The starting design was a 119-residue nanobody, modelled with all three CDR loops against a largely helical face of its target, a core-binding (CB) domain-containing protein from Peptococcaceae.

Target sequence: MRASYKKYPEMLVNQLLDQLSDIARQSRAGWVKTRRVRYHQVKPFIHFLGSRFRLKDIRDIQPMHVQAYIKYRLENEKVSDKTVFTDISTIRFWHRQIPMRRYLIPINKLLLGELLLNGQEFRQKW

Starting nanobody: QVQLVESGGGLVQAGGSLRLSCAASGSISRILKMGWYRQAPGKQRELVAAIVLKIDIYYADSVKGRFTISRDNAKNTVYLQMNSLKPGDTAVYYCNLLILRRGEFYDYWGQGTQVTVSS

Structure prediction before any mutation:
């Protein structure tokens, strides 16, 4: 079990990366060089999905996964606020190209608002 | 660690203006949000305006076009300019600061400042 657990997250990450690679090969969005840069920029998010959420299928990416990743990135003091917005933009670029995706990722106002604003309102009842 | 000092509340005639200020001091790490909430008697506290990640600005629908939030990053100070005030804007206004420290979100609140709008 313990040895299998350590390999299981790595296997899921590789499975997700293979799914993304298939999308990237079929993509005609933007310039080839830009797609290559964005592919490398999204890999940390894919790693996060496999490691943190044990996701098996990129079609199952949900707003809560993106919100969790935003929080994770904000915890790193070397990651600027602008970089976080670039992270979101890169995630959207690839997410829009996933065939038969099961969820939509809302606009930043709702995505960040749910993360940073709505939690405030719920806490005030305690 | 963190102290919030609010100023600028008071009594004003309908149609008038007020400017609220909130200065944050102390052990301030990464700021995620600076904002204003209000609570009228018998009502739940509600968001009025917020600046998120220095860039995104949110307003309650009831104040759009009348209120303007701004900040002075050098002073860690947030302002709320309130124009065309209505009796329905009467409430205690609270300054809010949300910070990220060592992987956790921490909320800080001011003591509140009364805004009263008379007919």
């Amino acid at each position: 079990m313990r040895a299998s657990y350590k390999k299981y997250p790595e296997m899921l990450v590789n499975q997700l990366l293979d799914q993304l690679s298939d999308i990237a090969r079929q993509s005609r969005a933007g310039w080839v060089k830009t797609r290559r840069v964005r592919y490398h920029q999204v890999k940390p998010f894919i790693h996060f999905l496999g490691s943190r959420f044990r996701l098996k299928d990129i079609r199952d990416i949900q707003p809560m996964h993106v919100q969790a990743y935003i929080k994770y990135r904000l915890e790193n003091e070397k990651v600027s606020d602008k970089t976080v917005f670039t992270d979101i933009s890169t995630i959207r670029f690839w997410h829009r190209q996933i065939p038969m995706r099961r969820y939509l990722i809302p606009i930043n106002k709702l995505l960040l608002g749910e993360l940073l604003l709505n939690g405030q309102e719920f806490r005030q009842k305690w | 660690q963190v102290q919030l000092v609010e100023s600028g509340g008071g009594l004003v005639q309908a149609g008038g203006s007020l400017r609220l200020s909130c200065a944050a001091s102390g052990s301030i790490s990464r700021i995620l949000k600076m904002g204003w909430y209000r609570q009228a008697p018998g009502k739940q506290r509600e968001l009025v305006a917020a600046i998120v990640l220095k860039i995104d600005i949110y307003y309650a629908d009831s104040v759009k076009g009348r209120f303007t939030i701004s900040r002075d990053n050098a002073k860690n100070t947030v302002y709320l300019q309130m124009n065309s005030l209505k009796p329905g804007d009467t409430a205690v206004y609270y300054c809010n600061l949300l910070i990220l420290r060592r992987g956790e979100f921490y909320d800080y609140w001011g003591q509140g400042t009364q805004v009263t709008v008379s007919s």

Residues are numbered sequentially along each chain, without an antibody scheme. Every structure and every effect on binding came from computational prediction, and none was measured.

In CDR1, Arg30 formed a salt bridge with target Asp81 and hydrogen bonds to the target backbone, while Lys33 met target Leu116 and Leu117. CDR2 set Leu53, Ile55 and Asp56 around target Phe85, with Val52 and Tyr58 reaching target Leu117. In CDR3, Leu100 rested on target Glu75, Phe105 lay against target Lys71, and Asp107 paired with target Arg123. Each substitution was made on the template, meaning the best design so far.

The first design, p.Val52Ser, changed a CDR2 valine that lay against target Leu116 and Leu117. The predicted interaction between the target and this variant suffered. No reliable pose emerged, but a small polar serine was probably a poor partner for the leucines.

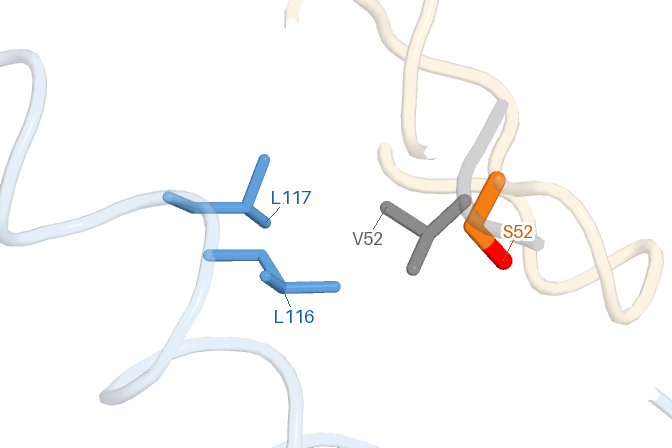
Substitution p.Val52Ser is laid onto the template's pose, with the old side chain gray, the new one orange, and target Leu116 and Leu117 blue. In every panel, a dashed line is a polar contact in that particular model; the text goes by what most predictions agree on, which may be fewer bonds.

Substitution p.Lys54Tyr replaced a CDR2 lysine that only grazed target Asp81. On this prediction, it would make binding stronger. Tyr54 packed against Asp81 and hydrogen-bonded to it through its own backbone, although binder Val52 lost contact with target Leu117. The ring may have seated the loop better than the flexible lysine had. This design became the template.

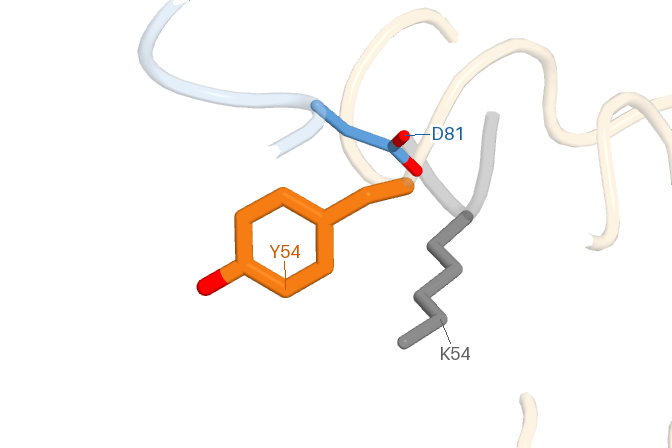
Substitution p.Lys54Tyr is shown beside target Asp81.

In CDR1, p.Leu32Trp enlarged a residue in marginal contact with target Leu74. The computed outcome was a greatly destabilized complex. The variant could not be placed with confidence, so crowding by the bulky indole remained only a plausible explanation.

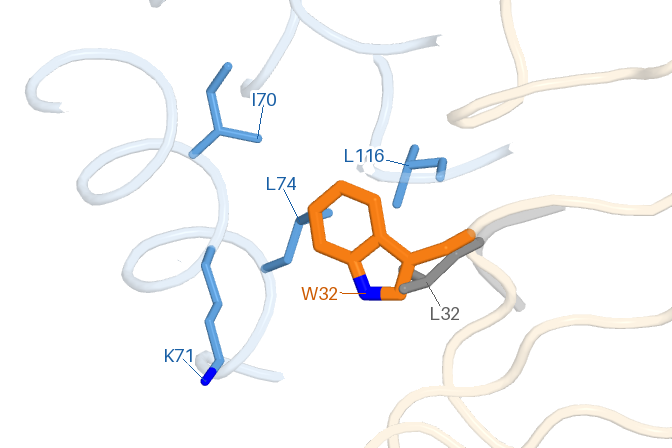
Substitution p.Leu32Trp is laid onto the template's pose near target Ile70, Lys71, Leu74 and Leu116.

In CDR3, p.Leu100Phe changed a leucine resting on target Leu74 and Glu75. The modelled interaction suffered, and the pose was uncertain. Both side chains are hydrophobic, so shape was the likelier cause, with a flat ring fitting less well than a branched chain.

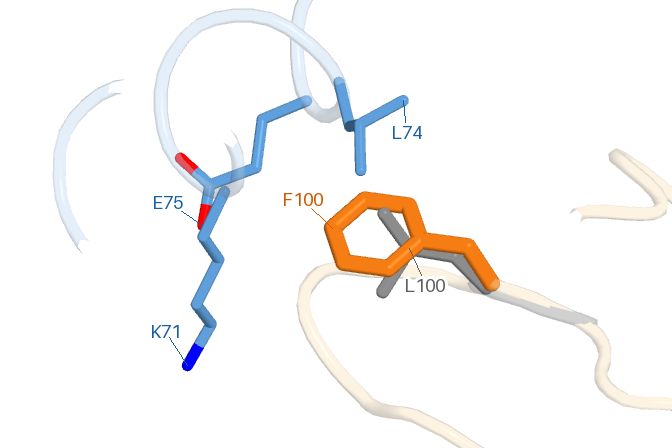
Substitution p.Leu100Phe is shown with target Lys71, Leu74 and Glu75.

Substitution p.Phe105Leu made the opposite exchange at a CDR3 residue touching target Lys71 and Arg123. By the prediction, binding would be weaker. No dependable contacts could be read, but leucine presumably offered those long side chains less surface than an aromatic ring did.

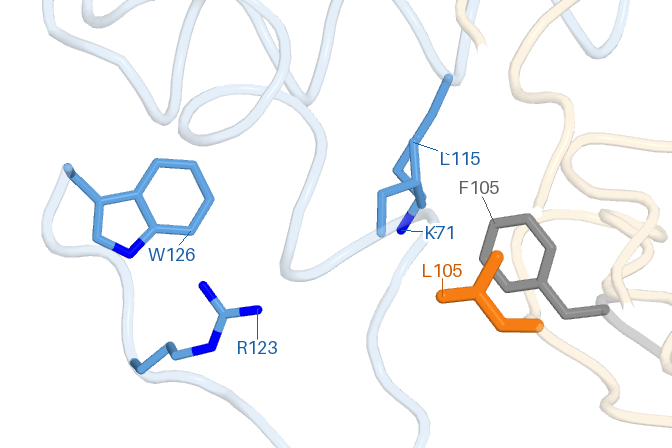
Substitution p.Phe105Leu is shown with target Lys71, Leu115, Arg123 and Trp126.

Back in CDR2, p.Asp56Gly removed a side chain that leaned on target Phe85. It was predicted to destabilize the complex and gave no trustworthy pose. Glycine likely gave up that packing and may also have loosened the loop.

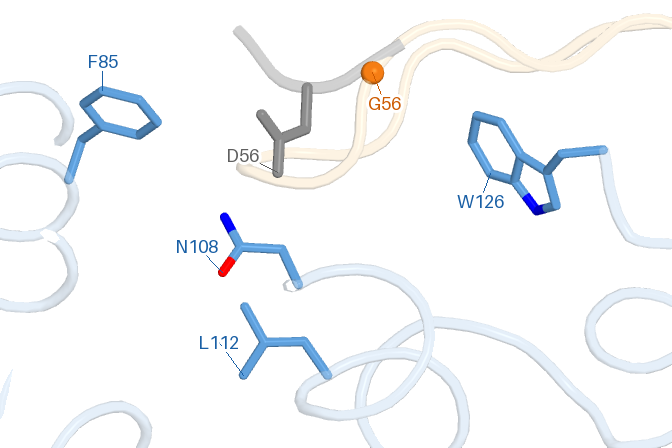
Substitution p.Asp56Gly is shown with target Phe85, Asn108, Leu112 and Trp126.

Substitution p.Tyr58Lys changed a CDR2 tyrosine that, in this template, lay on target Lys109 and hydrogen-bonded to the backbone of target Asn108. The computed interaction suffered. The binding geometry was unresolved, though losing the phenol and bringing a positive charge near Lys109 could both have contributed.

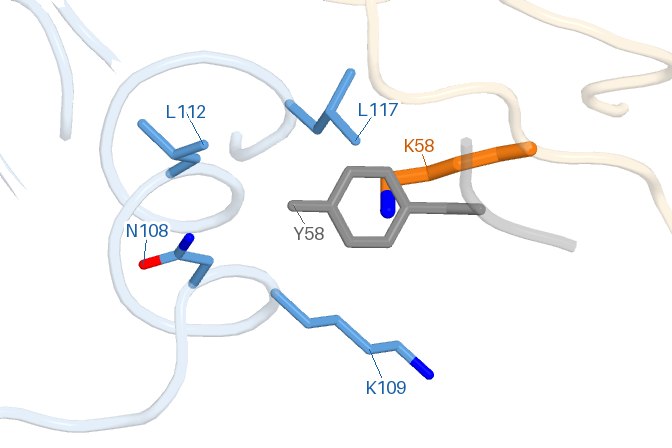
Substitution p.Tyr58Lys is shown with target Asn108, Lys109, Leu112 and Leu117.

With p.Asp56Tyr, an aromatic residue replaced the aspartate beside target Phe85. On this prediction, binding would be much stronger. The pose shifted, and Tyr56 packed against target Phe85, Asn108, Lys109 and Leu112. Binder Ile57 and Tyr58 gained hydrogen bonds to Lys109, while binder Leu53 traded target Leu74 for Leu116.

Read alongside the glycine result, this suggested that position 56 rewarded a side chain large enough to span the patch from Phe85 to Leu112, a mostly nonpolar surface where a carboxylate would be costly to bury. The design became the template, now carrying p.Lys54Tyr/p.Asp56Tyr.

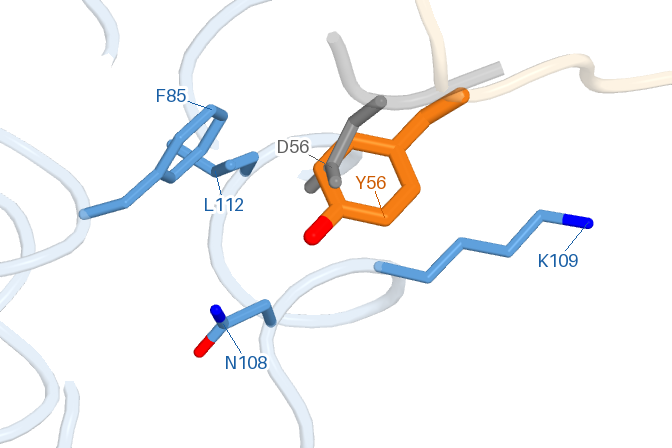
Substitution p.Asp56Tyr is shown with target Phe85, Asn108, Lys109 and Leu112.

Substitution p.Tyr58Leu replaced a tyrosine that now touched target Lys109, Gly113 and Leu117 and hydrogen-bonded to the backbones of Lys109 and Gly113. The modelled complex was strongly destabilized. Leu58 still touched Lys109 and Leu117 but made neither bond. Binder Ile57 also lost its bond to Lys109, although binder Tyr56 gained one. Hydrophobic contact alone seemed insufficient at position 58.

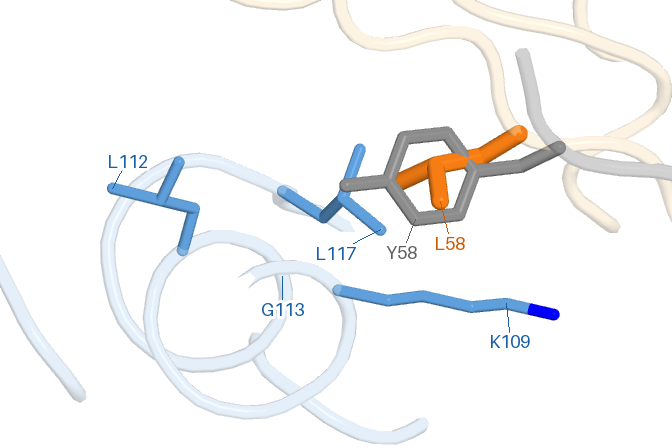
Substitution p.Tyr58Leu is shown with target Lys109, Leu112, Gly113 and Leu117.

Next, p.Tyr58Asn put a small amide in place of the same backbone-bonding tyrosine. The predicted interaction suffered. Asn58 kept contact with target Lys109 and Leu117 without the hydrogen bonds, and binder Leu53 came away from target Asp81. Asparagine can donate hydrogen bonds but was probably too short to make these.

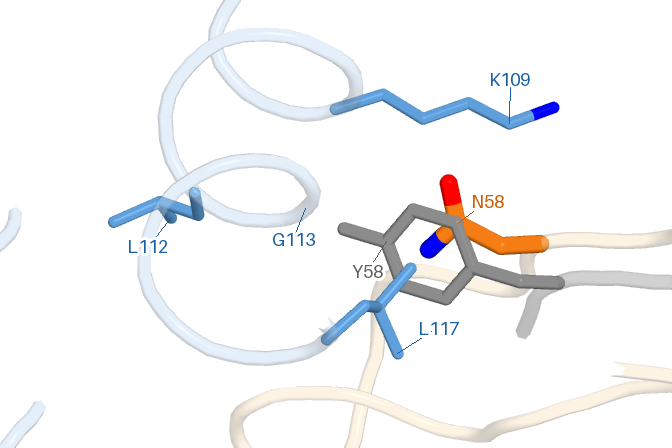
Substitution p.Tyr58Asn is shown with target Lys109, Leu112, Gly113 and Leu117.

Substitution p.Phe105Trp enlarged the CDR3 ring, which in this template lay against target Lys71 and Leu74. As computed, it would make binding stronger. Trp105 contacted target Lys71, Glu75, Leu116 and Arg123 and hydrogen-bonded to Glu75, while binder Leu53 lost contact with target Asp81. The order of leucine, phenylalanine and tryptophan suggested a preference for broad aromatic surface, with the indole also supplying a donor. This design became the template, retaining both earlier tyrosine substitutions.

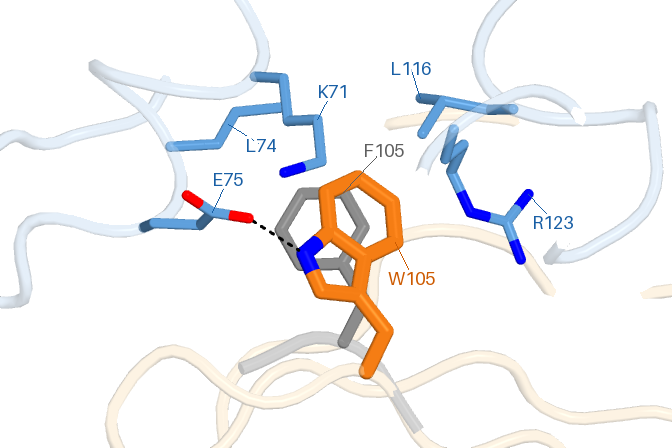
Substitution p.Phe105Trp is shown with target Lys71, Leu74, Glu75, Leu116 and Arg123.

Nearby, p.Gly103Arg added a long, positive side chain where glycine had just brushed target Glu75. The predicted outcome was a much less stable complex. Arg103 only skimmed target Glu75 and Arg123. The binder lost the Asp107 salt bridge to target Arg123, the Arg102 backbone bond to target Glu77 and the Lys33 contact with target Leu117. New contacts from binder Leu53 to target Asp81 and from binder Trp105 to target Gln120 did not compensate. Glycine may have allowed a loop shape that arginine disturbed.

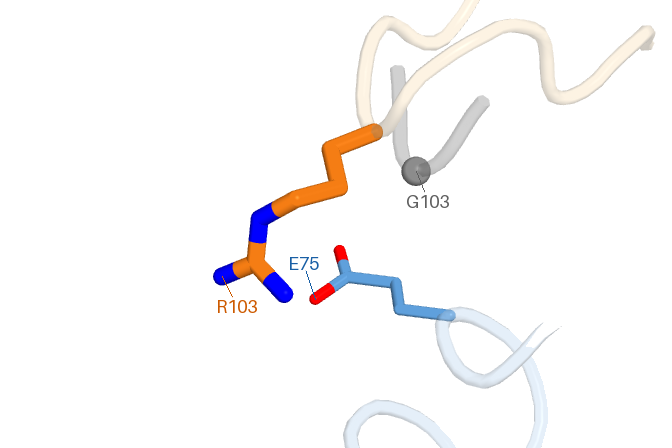
Substitution p.Gly103Arg is shown beside target Glu75.

Substitution p.Tyr58Leu was then made on the Trp105 template, where the tyrosine still bonded to target Lys109 and Gly113 and touched target Leu117. The modelled interaction suffered badly. Leucine again kept only the packing against Lys109 and Leu117. Among other changes, binder Trp105 lost its bond to target Glu75 and binder Leu100 left target Leu74. The same result on two templates strengthened the inference that the tyrosine's hydrogen bonds mattered.

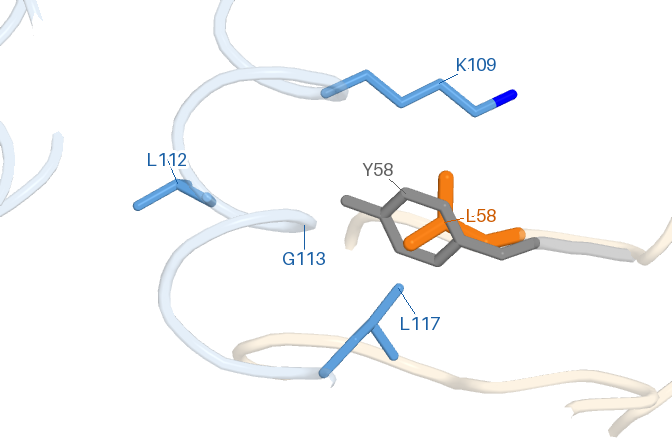
Substitution p.Tyr58Leu is shown among target Lys109, Leu112, Gly113 and Leu117.

Substitution p.Ile57Val shortened a CDR2 residue whose backbone hydrogen-bonded to target Lys109. On this prediction, binding would be about the same. Val57 kept the bond, which presumably depended little on the side chain. The template retained isoleucine.

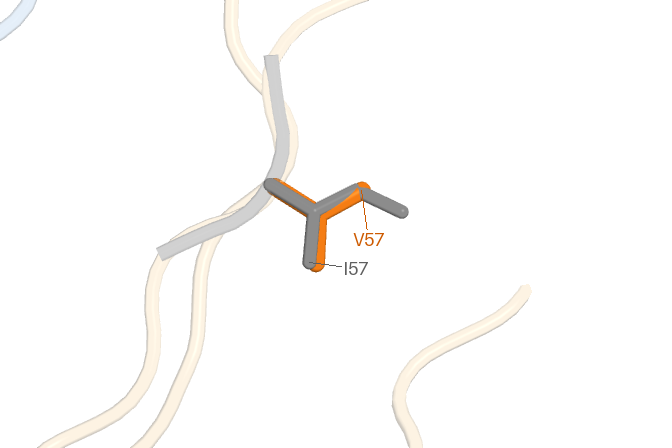
Substitution p.Ile57Val is shown with no target residue near enough to draw.

With p.Tyr58Trp, an indole replaced the phenol that bonded to the target backbone at Lys109 and Gly113. The computed complex was greatly destabilized. Trp58 preserved the packing against target Lys109, Gly113 and Leu117 but lacked the hydrogen bonds. This pointed to the placement of the tyrosine hydroxyl as the important feature, although extra bulk may also have counted.

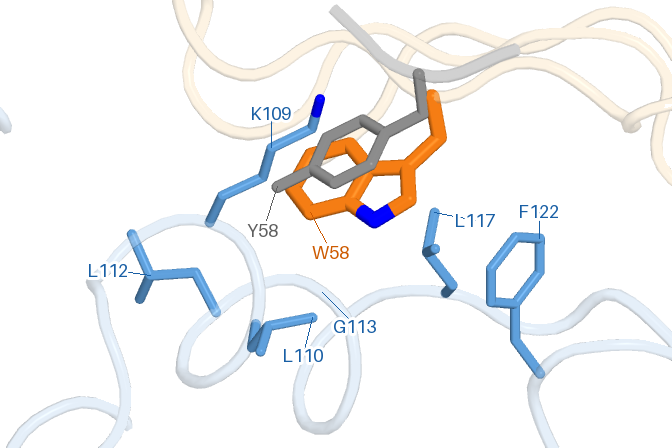
Substitution p.Tyr58Trp is shown with target Lys109, Leu110, Leu112, Gly113, Leu117 and Phe122.

Substitution p.Val52Gln put a longer, polar side chain where valine met target Leu116 and Leu117. The predicted interaction suffered severely. Gln52 kept those contacts and bonded to the backbone of target Gly113, but binder Tyr58 lost its hydrogen bonds and its packing on Gly113. Glutamine appeared to compete with the tyrosine, so a new bond came at a neighbour's expense.

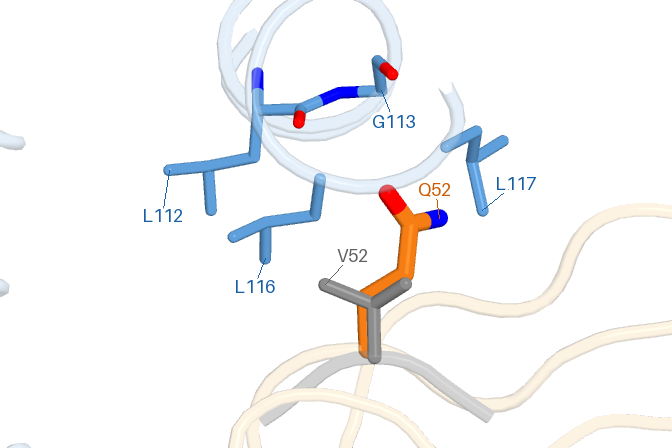
Substitution p.Val52Gln is shown with target Leu112, Gly113, Leu116 and Leu117.

The best design overall was p.Lys54Tyr/p.Asp56Tyr/p.Phe105Trp. Its interface was modelled with confidence, and it was predicted to bind far better than the starting nanobody.

Final sequence: QVQLVESGGGLVQAGGSLRLSCAASGSISRILKMGWYRQAPGKQRELVAAIVLYIYIYYADSVKGRFTISRDNAKNTVYLQMNSLKPGDTAVYYCNLLILRRGEWYDYWGQGTQVTVSS

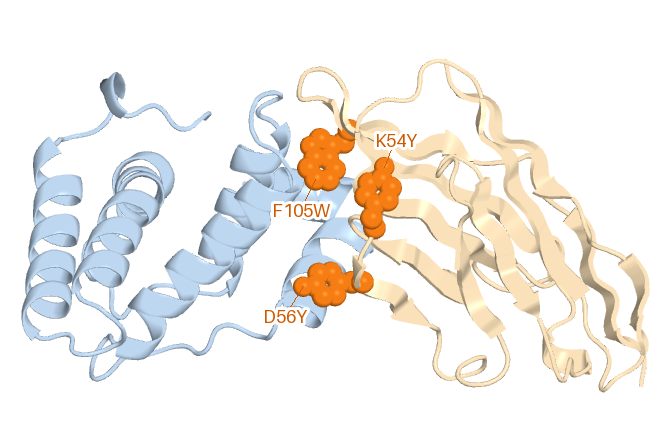
The whole final complex is shown with the target pale blue, the binder pale orange, and the side chains of p.Lys54Tyr/p.Asp56Tyr/p.Phe105Trp as orange spheres.

Against this target, the predictions favored aromatic side chains at particular binder positions: tyrosine at 54 beside target Asp81, tyrosine at 56 across target Phe85, Asn108, Lys109 and Leu112, and tryptophan at 105 among target Lys71, Glu75, Leu116 and Arg123. At 58 they preferred tyrosine to every alternative tried, probably because it both packed on the target helix and bonded to its backbone. Binder Arg30 and Asp107 supplied salt bridges to target Asp81 and Arg123, though neither was varied.

Elsewhere in the binder, the predictions favored a compact hydrophobic valine at 52, leucines at 32 and 100, and glycine at 103, while 57 accepted isoleucine or valine. They argued against tryptophan at 32, phenylalanine at 100, polar residues at 52, arginine at 103, smaller side chains at 56 or 105, and any new contact that displaced Tyr58 from the target backbone.